A phenylalanine on a loop of the target, a WG repeat-containing protein from a Bacteroidota bacterium, sits among the side chains of two binder helices. The binder is a 93-residue miniprotein. All structures and binding effects here come from computation and have not been tested experimentally.

Target sequence, possibly a single domain: MLNRSFILINFLLASLLSYSQAMQGPDNVFIGTIKTNGTVLDETNKVIGKFNSDGTVLGKKFIVIGFVANDGHIENEAHKTVGTYKSIDGTVYDAENKQIGLITPDGTVKNQNGEIIGYAKEILGRWAAAYFFFLF

Starting binder: DDDKEEKQERKNALLEALMEQYTKFNSEFRRKFASSDFENDEEEEKFMKRYEEKMAPYRKFFDRIDDDDDDDDEDDEEERERRRERRRRRLNQ

The predicted pose of the binder on its target:
């Protein structure tokens, strides 16, 4: 009873608030937020990182955990390529140019087998790619 | 409870402000670094030292805001491994 009421209240609040930046796992459970200013929140509303406008990606304690260029090039903190997001078709590649994922226009995130691994509706594709596949 | 939620929101706002200042400073530094033609490694190292000196107050202030969190004792290697394991679980589901 109490847990069901809490769950229903959270679903109602989420529905009333725009979920445009909310992320979900494959079971539609909320897993966090990427705000339009790049702030990354976990499922308990705690700041865990930021996608900066200069391409730097911060984790906890302001630690640089990687880089996401505007053209979709993604690197780890040592500036080694970890992958690429291609905005033209939503495809995600690893460092060996093997396709490992797809982000559809509606924000559905899929692995290389076409299985849904999450949702990132109205989140910049390169940020969703970096989040789901490479840096978080 | 409502007090915990309000405390977290205030902490989030402070962290966001701190990250915004860091981003602004980091953008300026990156532009200057990219436009620089260092004569040798010593000149590049001096430039990086100035960067670290400007960064230290931000890192110190961030640590003070975040000290209430039990996760603060985790080092960078442990956090990187946690992220890697989380990604592996997510992708393999």
């Amino acid at each position: 009873m109490l847990n069901r009421s809490f769950i229903l209240i959270n679903f109602l609040l989420a529905s009333l608030l725009s979920y445009s930046q909310a992320m979900q796992g494959p079971d539609n459970v909320f897993i966090g937020t990427i705000k339009t200013n790049g702030t990354v929140l976990d499922e308990t509303n705690k700041v865990i990182g930021k996608f900066n406008s200069d391409g730097t990606v911060l984790g906890k304690k302001f630690i640089v955990i990687g880089f996401v260029a505007n053209d979709g090039h993604i690197e780890n903190e040592a500036h080694k390529t970890v992958g690429t997001y291609k905005s033209i078709d939503g495809t995600v590649y690893d460092a060996e140019n093997k396709q490992i994922g797809l982000i559809t226009p509606d924000g559905t995130v899929k692995n290389q087998n076409g299985e849904i691994i999450g949702y990132a509706k109205e989140i910049l594709g390169r940020w969703a790619a970096a989040y789901f596949f490479f840096l978080f | 409870d409502d007090d915990k939620e309000e405390k977290q929101e205030r902490k989030n706002a402070l962290l966001e402000a701190l990250m915004e200042q860091y981003t602004k400073f980091n953008s300026e530094f990156r532009r200057k670094f990219a436009s620089s033609d260092f004569e040798n490694d010593e000149e590049e190292e001096k430039f990086m030292k100035r960067y670290e000196e400007k960064m230290a107050p931000y890192r110190k202030f961030f640590d003070r805001i975040d000290d209430d969190d039990d996760d603060d004792d985790e080092d960078d290697e442990e956090e990187r491994e946690r992220r890697r394991e989380r990604r592996r679980r997510r992708l393999n589901q």

That phenylalanine is target F62. Binder helix 1 runs past it and across the target's strands, helix 2 also meets it, and helix 3 reaches the target's hydrophobic tail, Y131 to F136. Each mutant is compared with the parent sequence, the best design up to that point.

## Mutant 1: R59Q, D73H

R59Q in helix 2 and D73H in the following loop leave predicted binding about unchanged. Binder R59 only grazes target K61 and F62, and glutamine does much the same, also brushing I63. Histidine gives up the faint contact of D73 with target K61. Both positions look peripheral, and neither edit is kept.

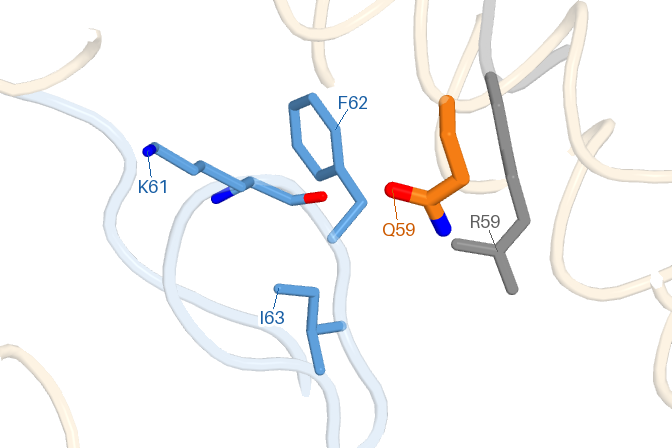
R59Q beside target K61, F62 and I63, with the old side chain gray, the new one orange and target residues blue. Only one of the repeated predictions is pictured each time, with dashes for its possible hydrogen bonds; the text follows the consensus of the predictions, so the two can differ.

## Mutant 2: E20S, E79R

With E20S in helix 1 and E79R in helix 3, the mutant scores below the parent sequence. No reliable pose emerges. Serine cannot reproduce the salt bridge from binder E20 to target K50, and arginine puts positive charge near target K60. Either could contribute.

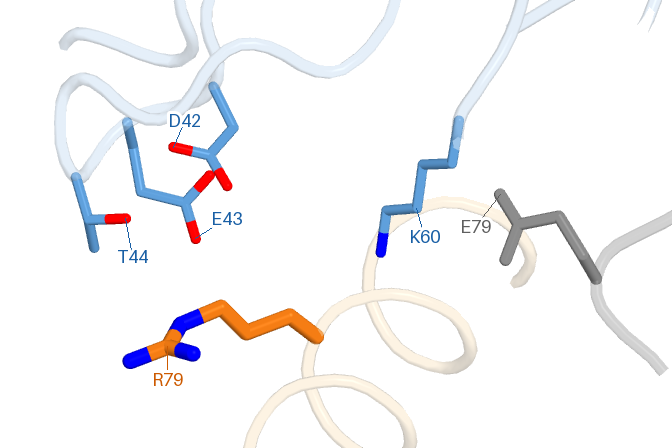
E79R laid onto the parent's pose, near target D42, E43, T44 and K60.

## Mutant 3: N12S, R59E, R80N

Combining N12S, R59E and R80N, one in each helix, is computed to be unfavorable. Binder N12 hydrogen-bonds to the backbone of target N45 and rests against V47, while binder R80 pairs with target E77. Serine may be too short, and asparagine lacks the charge. Without a dependable pose, neither effect can be separated from the charge reversal at 59.

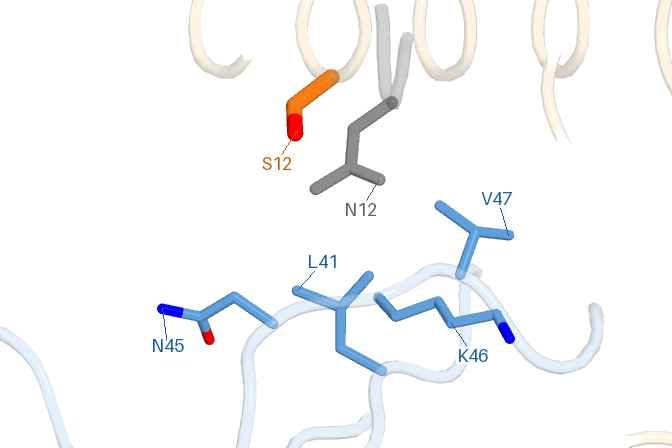
N12S with target L41, N45, K46 and V47.

## Mutant 4: D66S, D71E

D66S in helix 2 and D71E in the loop score level with the parent sequence. Binder D66 loses its light touch on target K61, and the longer acid at 71 drops the salt bridge to K60. Binder D68 meanwhile pairs with target K46, so this acidic stretch may be able to trade one lysine for another. The parent sequence stays.

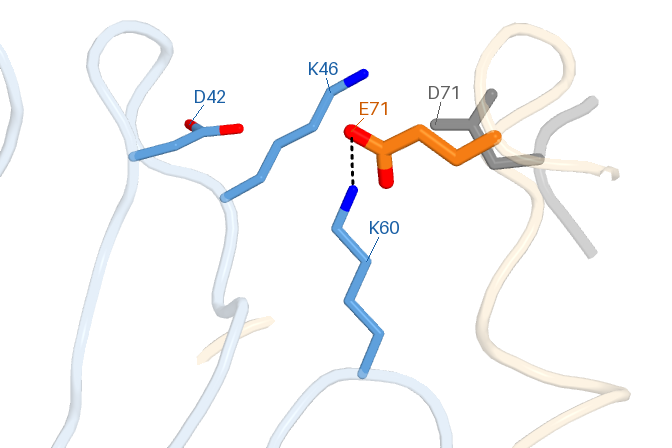
D71E with target D42, K46 and K60.

## Mutant 5: E16D, R82E, R87V

A mutant carrying E16D in helix 1 with R82E and R87V in helix 3 is predicted to bind more weakly. Its placement is uncertain. R82E should relieve repulsion from target K60, but aspartate shortens the reach of binder E16 toward target K35 and T39. Valine also cannot supply the hydrogen bonds that binder R87 makes to the backbone of target F134 and L135.

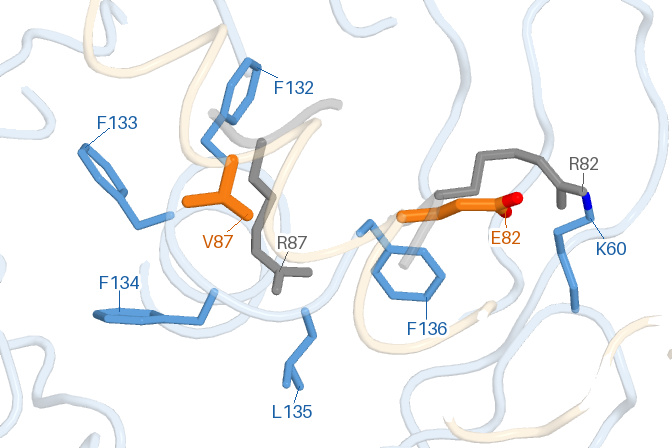
R87V and R82E with target K60 and F132 to F136.

## Mutant 6: Y58H, R87L

Y58H in helix 2 together with R87L scores below the parent sequence. Again the model finds no convincing pose. Leucine is hydrophobic like the target's tail, but unlike arginine its side chain cannot hydrogen-bond to the backbone there. Binder Y58 only skims target F62, though its replacement may also matter.

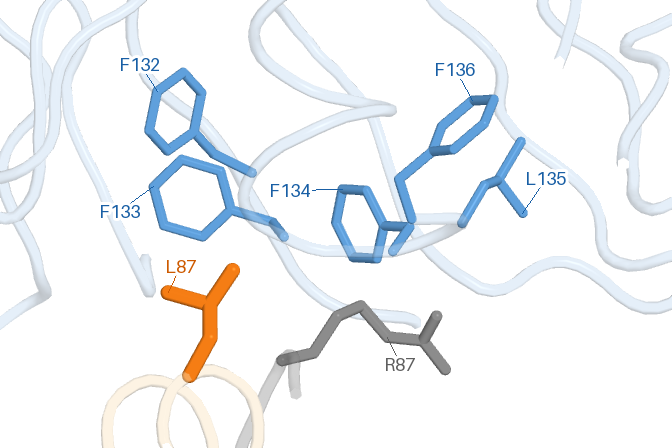
R87L laid onto the parent's pose, beside target F132 to F136.

## Mutant 7: F62Y, D73Y

The binder edits F62Y, in helix 2, and D73Y make no clear difference to predicted binding. Tyrosine at 62 lies against target K61 and F62 just as phenylalanine does, so the hydroxyl seems tolerated. Y73 remains at the fringe of target K61. Neither edit is retained.

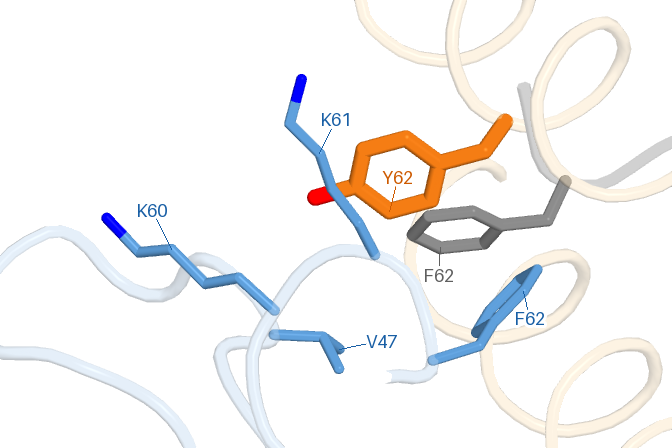
Binder F62Y with target V47, K60, K61 and F62.

## Mutant 8: R31K, R89K, L91I

R31K in helix 1, with R89K and L91I in helix 3, is computed to be favorable. Positions 31 and 89 make no lasting target contact before or after. I91 keeps leucine's contact with target F133 and adds a backbone hydrogen bond to N111, while binder R87 now reaches F133 too. Binder E9 loses its bond to target N45. Helix 3 may sit better, though no single edit can be credited. All three enter the parent sequence.

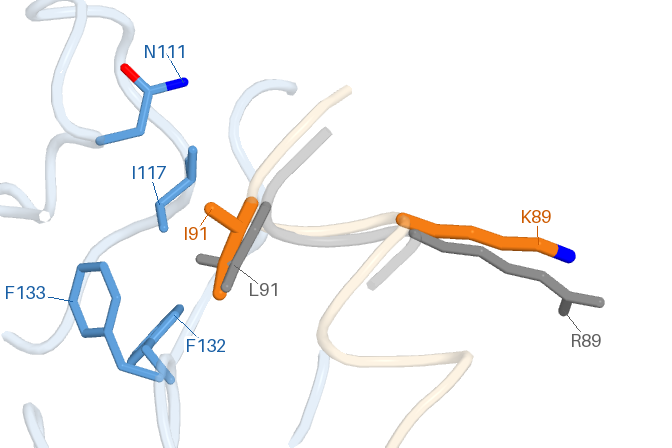
L91I and R89K with target N111, I117, F132 and F133.

## Mutant 9: T23L, D76E

With T23L in helix 1 and D76E in helix 3, the binder is predicted to bind more tightly. Threonine hydrogen-bonds to target N52. Leucine gives up that bond but spreads across K50, N52, T56 and L58, plausibly burying more nonpolar surface. E76 rests on target I63 as aspartate did, and binder R82 no longer crowds target K60. The edits are not tested separately, and both carry forward.

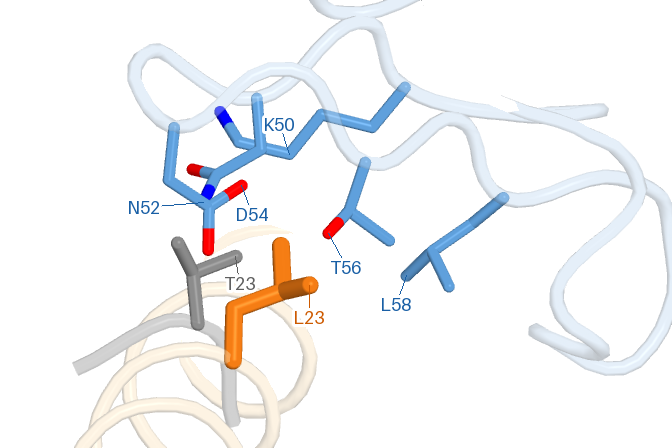
T23L with target K50, N52, D54, T56 and L58.

## Mutant 10: M19Q, R59Q, R90Y

M19Q in helix 1, R59Q and R90Y in helix 3 together score far below the parent sequence. No trustworthy pose remains. Binder M19 nestles among target V47, K50, L58 and F62, a largely nonpolar setting for an amide. Tyrosine is unlikely to match the bonds from binder R90 to the backbone of target Y131, F132 and F136. Position 59 has no stable contact to lose.

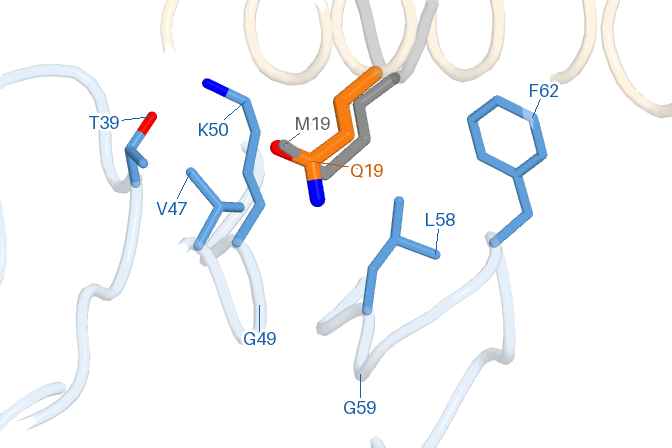
M19Q amid target T39, V47, G49, K50, L58, G59 and F62.

## Mutant 11: F62R, D70F, R83M

Binder F62R, the loop edit D70F and R83M in helix 3 are computed to be roughly neutral. R62 still lies along target K61 and F62 and adds a hydrogen bond to the K61 backbone. M83 keeps arginine's contact with target F136 but loses I65 and the bond to L135. Position 70 stays unengaged. Gains and losses may cancel, and the parent sequence stands.

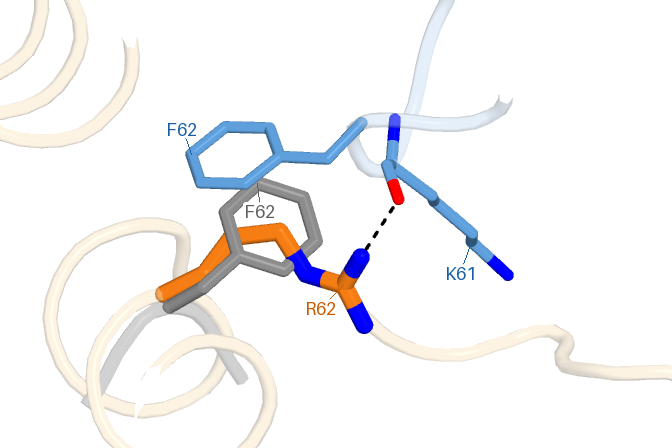
Binder F62R against target K61 and F62.

## Mutant 12: Y22F, S27Q

Y22F and S27Q, both in helix 1, score about the same as the parent sequence. Without the hydroxyl, the ring at 22 touches target F62 as well as L58, but binder E20 loses its salt bridge to target K50. Glutamine, like serine, hardly reaches target D54. The pair is set aside.

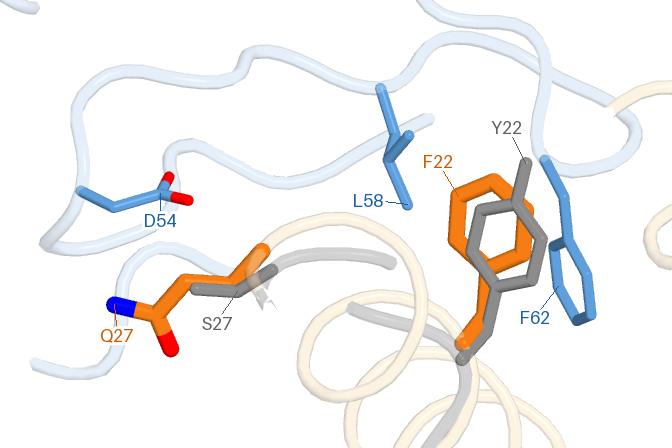
Y22F and S27Q with target D54, L58 and F62.

## Mutant 13: Y22F, N26Y

Pairing Y22F with N26Y, one helical turn away, is predicted to make the binder bind far more tightly. F22 and E20 behave as in mutant 12. Binder N26 has by now lost its initial hydrogen bonds to target D54 and T56, whereas tyrosine lays a broad ring on T56 and V64. Binder R30 gains contacts with target F67 and the D54 backbone, and E16 bonds to target N37. Since Y22F brings no gain alongside S27Q, N26Y is the likelier cause, perhaps helped by F22. Both join the parent sequence.

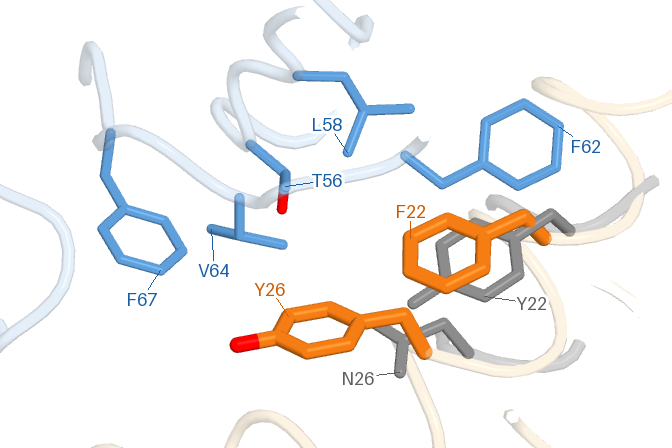
Y22F and N26Y with target T56, L58, F62, V64 and F67.

## Mutant 14: M19Q, R87Y

M19Q with R87Y is computed to be strongly unfavorable. Q19 hydrogen-bonds to the backbone of target G49 but loses methionine's packing on V47 and K50, and binder L15 slips off target F62. Y87 still touches target F133 and F134, but loses L135, F136 and arginine's backbone bonds. Both ends of the interface appear to suffer.

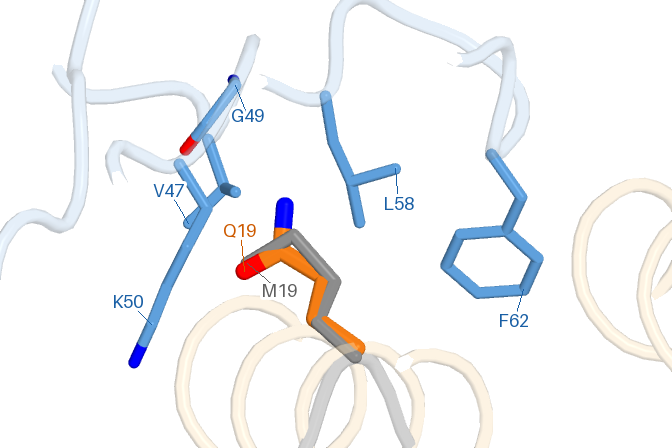
M19Q with target V47, G49, K50, L58 and F62.

## Mutant 15: M19Q, S27Q, R59Q

The combination of M19Q, S27Q and R59Q scores below the parent sequence. Q19 again bonds to target G49, this time losing V47 and L58. Q27 gains a hydrogen bond to target D54 and Q59 touches K61, while binder L15 and R30 lose contacts. S27Q and R59Q each appear in earlier neutral mutants, so lost packing at 19 is the likeliest explanation.

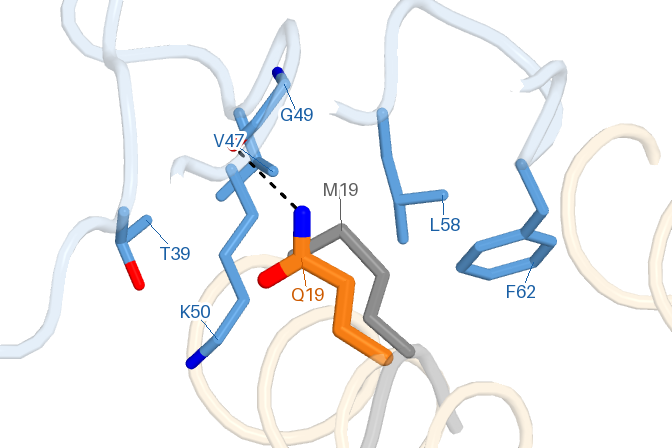
M19Q with target T39, V47, G49, K50, L58 and F62.

## Mutant 16: Y58E, E76A

Y58E plus E76A gives a binder predicted to bind more weakly. The ring of binder Y58 now rests on target F62, a contact glutamate abandons, and alanine is too short to cover target I63 as E76 does. Binder R30 also loses its polar links to target D54 and T56. Any of these losses could contribute.

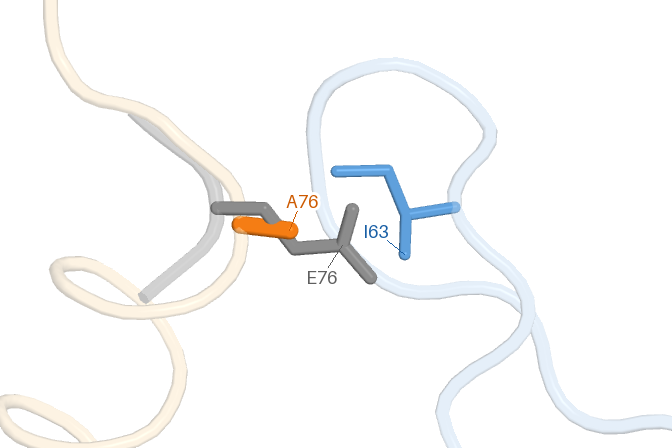
E76A beside target I63.

## What the predictions favor

Mutant 13 is the best design overall, scoring far above the start with a confidently modeled interface. It carries Y22F, T23L, N26Y, R31K, D76E, R89K and L91I.

Final binder: DDDKEEKQERKNALLEALMEQFLKFYSEFRKKFASSDFENDEEEEKFMKRYEEKMAPYRKFFDRIDDDDDDDDEDEEEERERRRERRRKRINQ

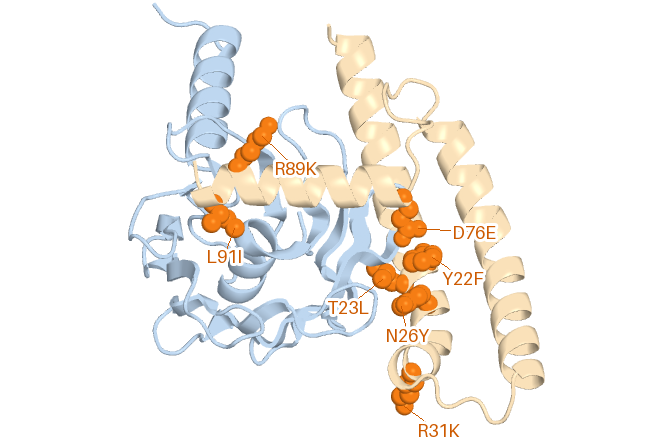
The final complex, with the target pale blue, the binder pale orange and side chains that differ from the start as orange spheres.

The predictions favor a continuous hydrophobic face on helix 1. Binder L15, L18, M19 and F22 gather around target F62, helped by Y58 from helix 2, while L23 and Y26 extend the packing over target L58, T56 and V64. Long charged side chains flank this face, with binder E16 meeting target K35 and R30 meeting D54.

At the target's tail, the models favor arginine at binder positions 87 and 90, where it can both lie against phenylalanines and hydrogen-bond to the backbone. Binder I91 adds nonpolar contact with target F133, and E76 has the length to cover I63. Binder position 62 accepts several large side chains, and 73 appears permissive.

The changes to avoid are glutamine at binder position 19, replacement of R87 and loss of the tyrosine at 58. Every mutant with one of these is predicted to bind more weakly, although each also carries other edits.